The target was a fibronectin type-III domain-containing protein from a bioreactor metagenome, possibly a single domain of it.

Target sequence: MANQLQEQYHRYPALIPAYTHLHDRLPKEVSGLKAEWTKEGYLLHWKAEQSDTNPELARYFVVYCFKAGEKADITNPANIVTITNKTFYLLPYEKGNDKYKYVVTAVDRFHNESKKGKSKKVKL

Starting nanobody, numbered sequentially along the chain: QVQLVESGGGLVQAGGSLRLSCAASGFSISSYSGAWYRQAPGKEREWVAAITAGGGDTRYADSVKGRFTISRDNAKNTVYLQMNSLKPEDTAVYYCNVLGVGGRSLYEQYWGQGTQVTVSA

A model of the two together, with the target as the first chain:
């Protein structure tokens, strides 16, 4: 138990600070955030335009998870579940009654993070 | 050392059966949902079946429904896939996957190395 908690709390380093002196506009929020069964499994997935080079577009995404009644505080890195260049996140298959709220932010090549946008509630 | 190891793959004639096993070591699967995926040559990996951590609920891709059965034995730390009425289109490498339950990031994701299933006409 303790090793799992310690490992998970420290799995993802803090986000890289933004280079706002090079590009100070935030990328667009992701769109179409939903959770559903697909041919790739039970996914949280979203839409965004991506580029490694265009500073107006997302380069990667940050996925946050909160209990449904919590404020969605994206300034706390303990709420990060993954950082990914994919537009999906694999969810466990459970039929429980615990309610969670996911937020996905887009991050550009200068590490500017979008506003949090709409959240998606998921029962697990 | 944490790992999942699949076994039970092989060559089988169409209409035959195989049982795949996925044994976990270094952690208990009782807090993990289980799933099987497969990947045919040149294709994207696709989901096949899923089972809840307690084993009470299962779900299947349409292409295997009625022919495949996912199960688990938490005391043996193992997830299974019984494959009946096999077809040549079931030929693929089969991968076991387990995901930690809960939405808040205590989850870990583990994948096995895969086991080849080949179904001859």
């Amino acid at each position: 138990m303790a090793n799992q908690l310690q490992e998970q709390y420290h799995r993802y380093p803090a986000l890289i600070p933004a280079y706002t002196h090079l590009h100070d506009r935030l990328p667009k929020e992701v769109s179409g955030l939903k959770a559903e069964w697909t041919k790739e499994g039970y996914l949280l997935h979203w839409k965004a335009e991506q580029s490694d080079t265009n500073p107006e577009l997302a380069r990667y995404f940050v996925v946050y998870c909160f209990k449904a009644g919590e404020k969605a505080d994206i300034t706390n890195p303990a709420n990060i579940v993954t950082i990914t260049n994919k537009t999906f996140y694999l969810l466990p298959y459970e039929k429980g009654n615990d309610k969670y709220k996911y937020v996905v932010t887009a991050v550009d090549r200068f590490h500017n993070e979008s506003k949090k946008g709409k959240s998606k509630k998921v029962k697990l | 050392q944490v790992q999942l190891v699949e076994s039970g793959g092989g060559l089988v004639q169409a209409g035959g059966s195989l049982r795949l096993s996925c044994a976990a070591s270094g952690f208990s699967i009782s807090s993990y949902s289980g799933a099987w995926y497969r990947q045919a040559p040149g294709k994207e990996r696709e989901w096949v079946a899923a089972i809840t951590a307690g084993g009470g609920d299962t779900r299947y891709a349409d292409s295997v429904k009625g022919r495949f059965t996912i199960s688990r034995d938490n005391a043996k730390n193992t997830v299974y896939l019984q494959m009946n009425s096999l077809k040549p289109e079931d030929t693929a490498v089969y991968y076991c996957n387990v995901l930690g339950v809960g939405g808040r990031s205590l989850y870990e994701q583990y994948w096995g190395q895969g086991t080849q299933v080949t179904v001859s006409a």

All structures and outcomes below were computed predictions, with no experimental measurement behind them.

## Candidate 1

Changing threonine 58 to alanine in CDR2, with leucine 99 to valine and glycine 100 to proline in CDR3, produced a predicted gain. Val99 kept the target's Pro92 but lost its Leu90, while Ala58 and Pro100 only grazed the surface. Binder Arg104 newly reached target Cys65, perhaps because proline stiffened the loop. This candidate became the baseline.

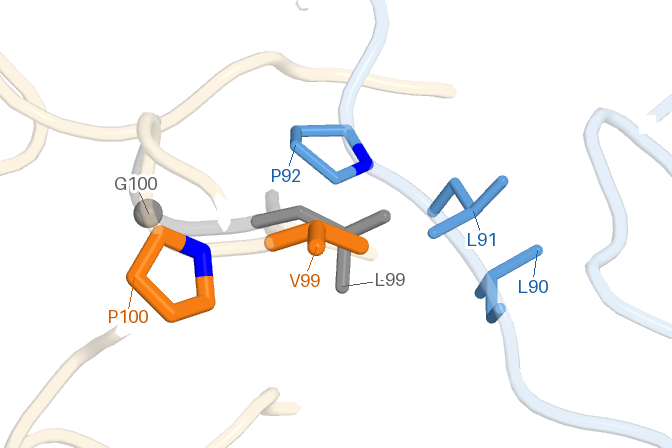
Leucine 99 to valine and glycine 100 to proline beside target Leu90, Leu91 and Pro92, with old side chains gray, new ones orange and the target blue. Only one of the repeated predictions is pictured each time, with dashes for its possible hydrogen bonds; the text follows the consensus of the predictions, so the two can differ.

## Candidate 2

Valine 99 to phenylalanine and arginine 104 to leucine, both in CDR3, brought a large predicted loss. No reliable complex emerged. Leucine could not reproduce arginine's salt bridge to target Glu70 or its hydrogen bond to Asn79, and phenylalanine may have crowded target Pro92.

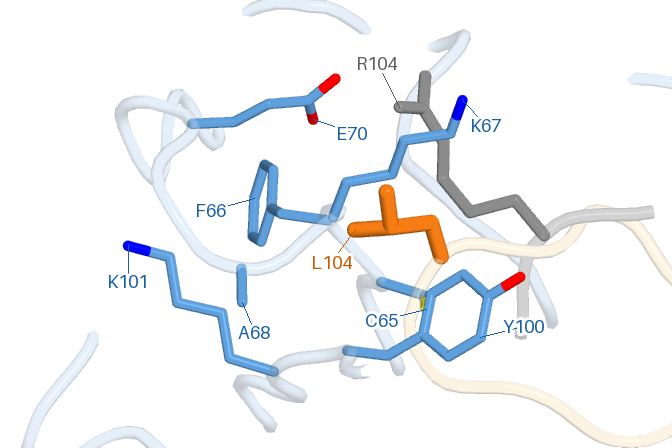
Arginine 104 to leucine, overlaid on the baseline pose near target Cys65, Glu70 and Tyr100.

## Candidate 3

A large predicted loss followed threonine 52 to serine, arginine 59 to glutamate and leucine 106 to phenylalanine. In CDR2, Ser52 loosened against target Tyr93 and Glu94, and Glu59 lost target Trp37. Phe106 gained packing against target Arg11 and Tyr12, which apparently did not compensate.

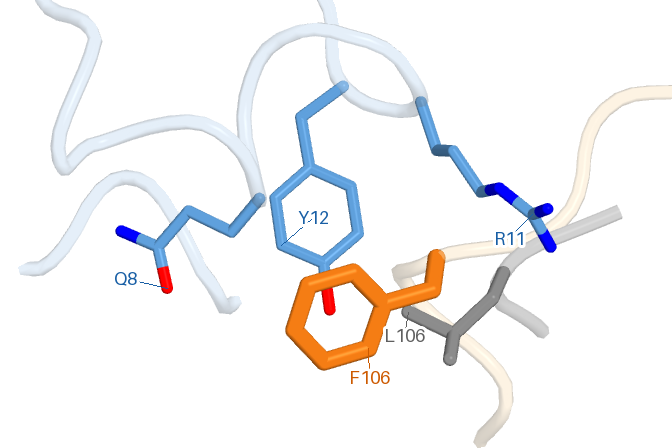
Leucine 106 to phenylalanine beside target Gln8, Arg11 and Tyr12.

## Candidate 4

Arginine 59 to phenylalanine, valine 99 to isoleucine and valine 101 to alanine together gave a large predicted loss. The original residues had rested against the target's Trp37 and Tyr93, Pro92, and Glu94, respectively. With the new pose uncertain, the damage could not be localized.

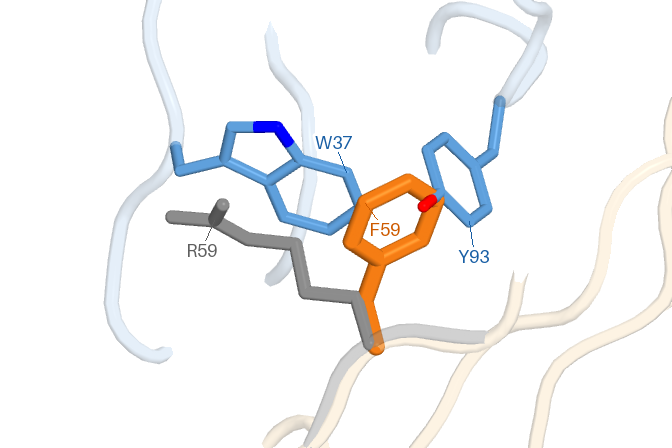
Arginine 59 to phenylalanine, superimposed on the baseline pose by target Trp37 and Tyr93.

## Candidate 5

Reverting alanine 58 to threonine and proline 100 to glycine led to a predicted loss. Thr58 gained a backbone hydrogen bond to target Tyr93, but binder Asp57 stopped packing on that residue. Since Val99 remained, Ala58, Pro100 or both evidently helped, probably through loop shape, given their slight contacts.

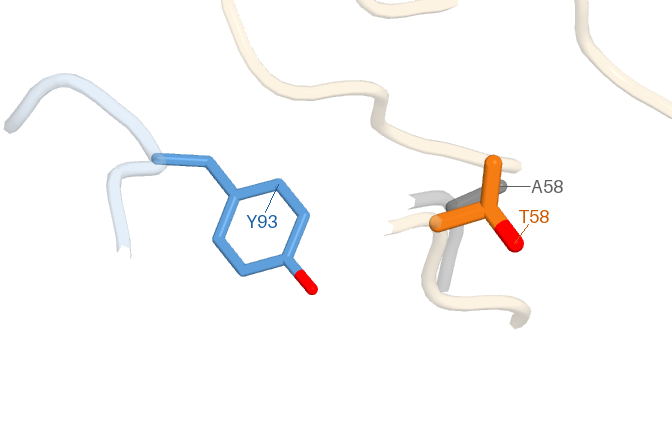
Alanine 58 to threonine next to target Tyr93.

## Candidate 6

The prediction was essentially unchanged by glycine 102 to threonine and leucine 106 to glycine. Both CDR3 positions had only brushed the target. The binder shifted, Gly103 lost its hydrogen bond to target Tyr102, and Arg104 left target Cys65 and Glu70. The contacts did not explain this tolerance, and the baseline was retained.

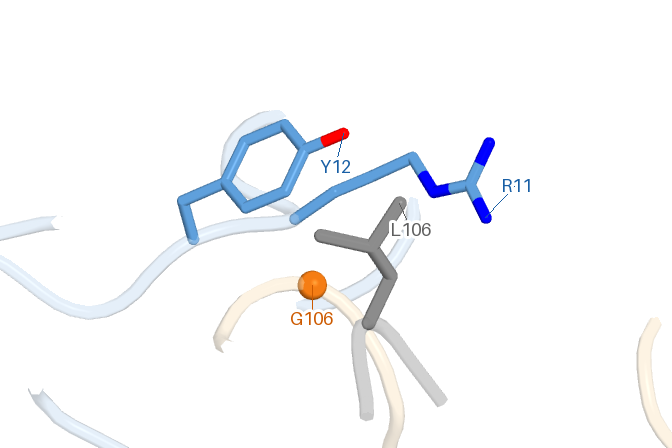
Leucine 106 to glycine near target Arg11 and Tyr12.

## Candidate 7

Glutamine 109 to serine and tyrosine 110 to lysine, late in CDR3, yielded a predicted gain. Ser109 gave up a hydrogen bond to the backbone of target Leu90, while Lys110 came within reach of target Glu7, a plausible charge match. Binder Tyr37 and Val99 gained packing on target Gly41 and Leu91, respectively. Binder Glu44 no longer lay near the like-charged target Glu40, although Trp47 and Thr52 of the binder each lost some packing. Both substitutions entered the baseline.

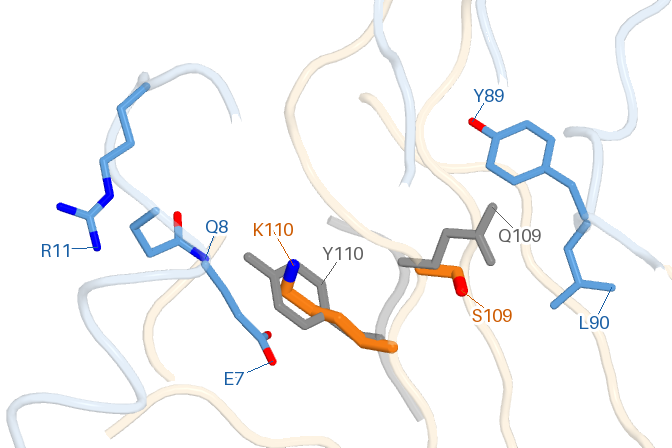
Glutamine 109 to serine and tyrosine 110 to lysine near target Glu7, Gln8 and Leu90.

## Candidate 8

Glycine 26 to valine and serine 33 to threonine in CDR1, with alanine 50 to tyrosine in CDR2, caused a large predicted loss. Position 26 stayed clear of the target. Thr33 lost serine's packing and backbone hydrogen bond at target Tyr93, whose backbone now bonded to Tyr50. Binder Arg59 also left Tyr93, suggesting that the larger side chains displaced useful neighbors.

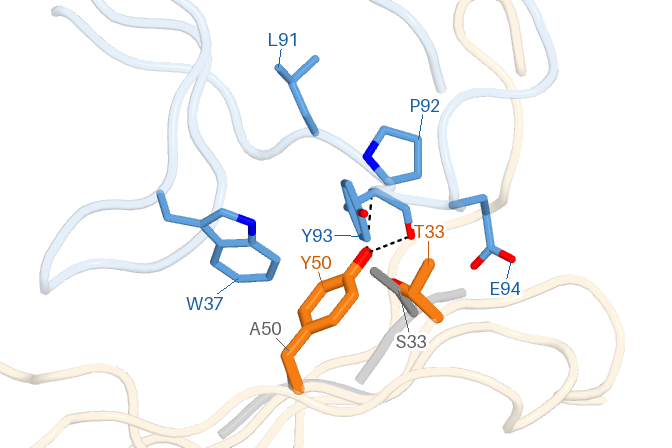
Alanine 50 to tyrosine and serine 33 to threonine beside target Trp37, Pro92 and Tyr93.

## Candidate 9

With serine 33 to asparagine and tyrosine 107 to phenylalanine, the predicted loss was large. No dependable binding arrangement was found. Ser33 had fitted against target Pro92 and Tyr93, where asparagine may have been too bulky. Tyr107 had packed on target Gln8, so its missing hydroxyl could also have mattered.

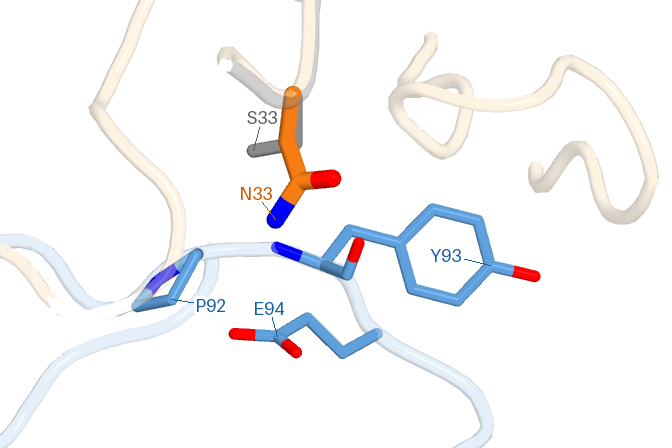
Serine 33 to asparagine, placed on the baseline pose by target Pro92, Tyr93 and Glu94.

## Candidate 10

Phenylalanine 27 to threonine, isoleucine 51 to tryptophan and glycine 103 to valine resulted in a large predicted loss. The binder could not be placed with confidence. Phe27 and Ile51 had made little or no target contact and may have supported the nanobody's own loops. Gly103 had hydrogen-bonded through its backbone to target Tyr102, a geometry that branched valine might have disturbed.

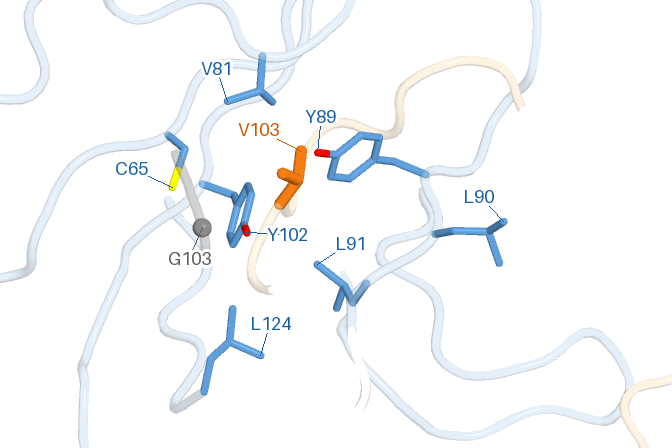
Glycine 103 to valine, overlaid on the baseline pose near target Leu91, Tyr102 and Leu124.

## Candidate 11

Replacing two residues, arginine 59 to methionine and leucine 106 to valine, incurred a large predicted loss. The pose was again unresolved. Methionine lacked the flat, charged group that may have suited arginine to target Trp37 and Tyr93, while valine had less reach toward target Tyr12.

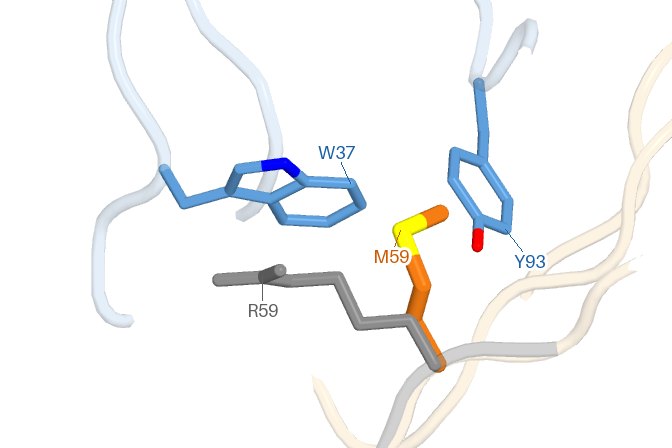
Arginine 59 to methionine, superimposed on the baseline pose beside target Trp37 and Tyr93.

## Candidate 12

Aspartate 57 to serine, serine 105 to isoleucine and lysine 110 to glutamate produced a large predicted loss. Ser57 still touched target Lys95 but offered no opposing charge, and Glu110 lost contact with target Glu7, possibly through repulsion. Ile105 packed on target Val81, yet the binder moved and its framework Tyr37 detached from target Glu40 and Gly41.

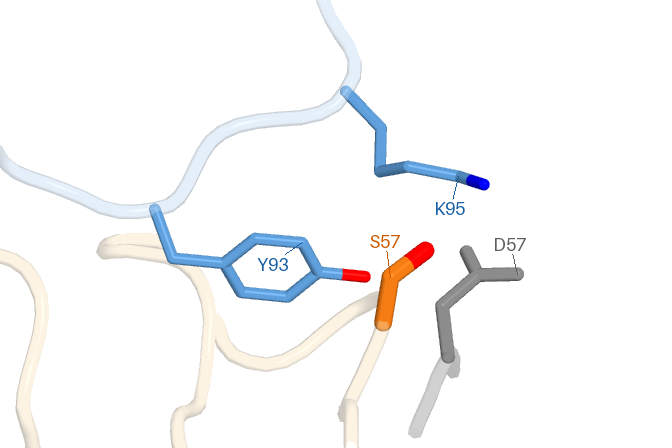
Aspartate 57 to serine near target Tyr93 and Lys95.

## Candidate 13

A large predicted loss accompanied alanine 50 to tyrosine and tyrosine 107 to histidine. His107 left target Gln8, and the pose shifted. Tyr50 again bonded to the backbone of target Tyr93, while binder Ser33, though unchanged, lost that bond and its packing. The recurrence suggested that a large residue at position 50 competed with Ser33.

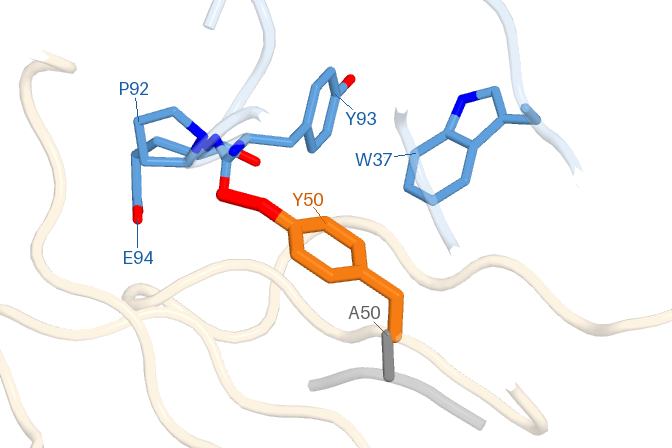
Alanine 50 to tyrosine among target Trp37, Pro92, Tyr93 and Glu94.

## Candidate 14

Pairing arginine 59 to alanine with valine 99 to isoleucine gave a large predicted loss. Ala59 kept target Trp37 but not Tyr93, and Ile99 kept target Leu90 and Pro92 but not Leu91. As the binder shifted, its Trp111 also left Leu90. Either substitution could have spoiled the close hydrophobic fit.

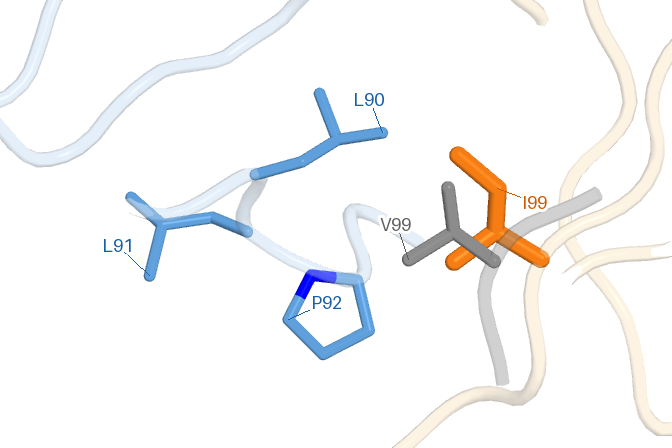
Valine 99 to isoleucine against target Leu90, Leu91 and Pro92.

## Candidate 15

Arginine 59 to methionine and arginine 104 to methionine led to a large predicted loss. In the altered pose, neither methionine held a steady contact. Position 59 lost the target's aromatic pair, and position 104 lost target Cys65, Tyr100, Glu70 and Asn79. Long nonpolar side chains apparently could not replace both arginines.

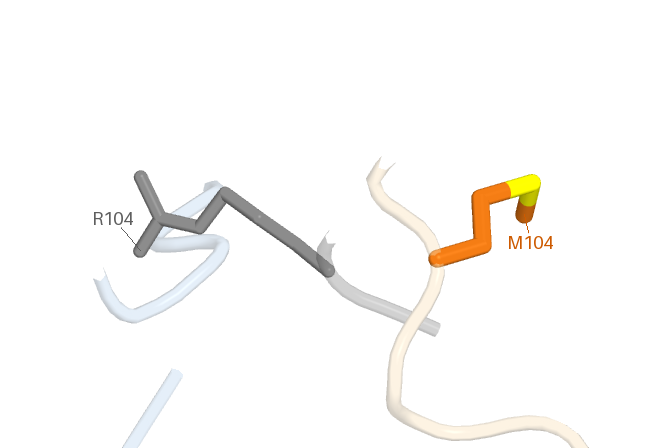
Arginine 104 to methionine, with the earlier binder overlaid on the new pose and no target residue near enough to draw.

## Candidate 16

Isoleucine 51 to valine and glycine 102 to arginine ended in a predicted loss. Val51 grazed target Tyr93 as before, but Arg102 lost glycine's backbone hydrogen bond to target Glu94. Binder Gly103 and Arg104 also left target Tyr102 and Tyr100, respectively, despite added contacts in CDR2. Arginine may have distorted CDR3, although threonine at 102 had been tolerated in an earlier background.

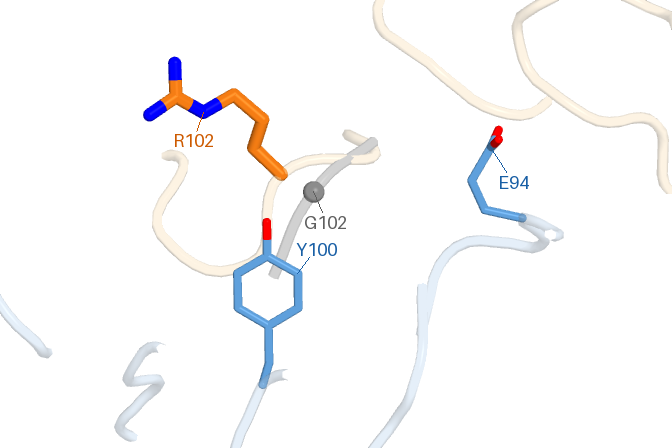
Glycine 102 to arginine near target Glu94 and Tyr100.

## What the predictions favored

Candidate 7 was the best design overall, a large predicted gain over the start with a confidently modelled interface. It carried Ala58, Val99, Pro100, Ser109 and Lys110.

Final sequence: QVQLVESGGGLVQAGGSLRLSCAASGFSISSYSGAWYRQAPGKEREWVAAITAGGGDARYADSVKGRFTISRDNAKNTVYLQMNSLKPEDTAVYYCNVVPVGGRSLYESKWGQGTQVTVSA

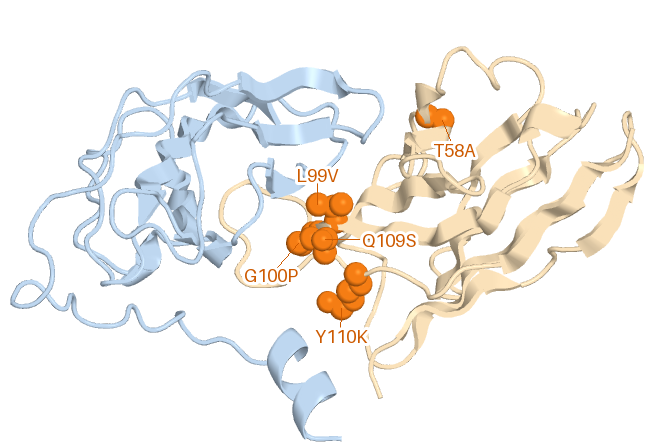
The final complex, with the target pale blue, the binder pale orange and side chains differing from the start as orange spheres.

The predictions favored a close fit around the target's Leu90 to Lys95 stretch and Trp37. On the binder, this meant a small hydrogen-bonding Ser33, a small Ala50, a compact hydrophobic Val99, Arg59 against the aromatic pair and an acidic Asp57 near Lys95. Framework Tyr37 and Trp47 held target Lys39 to Gly41. In CDR3, glycines at 102 and 103 supplied backbone hydrogen bonds, Arg104 paired with target Glu70, and Tyr107 packed on target Gln8.

The predictions disfavored added bulk at binder positions 33, 50 and 99, removal of Arg59, Arg104 or Tyr107, and an acidic residue at 110. Because substitutions always came in groups, these preferences remained inferences about individual positions.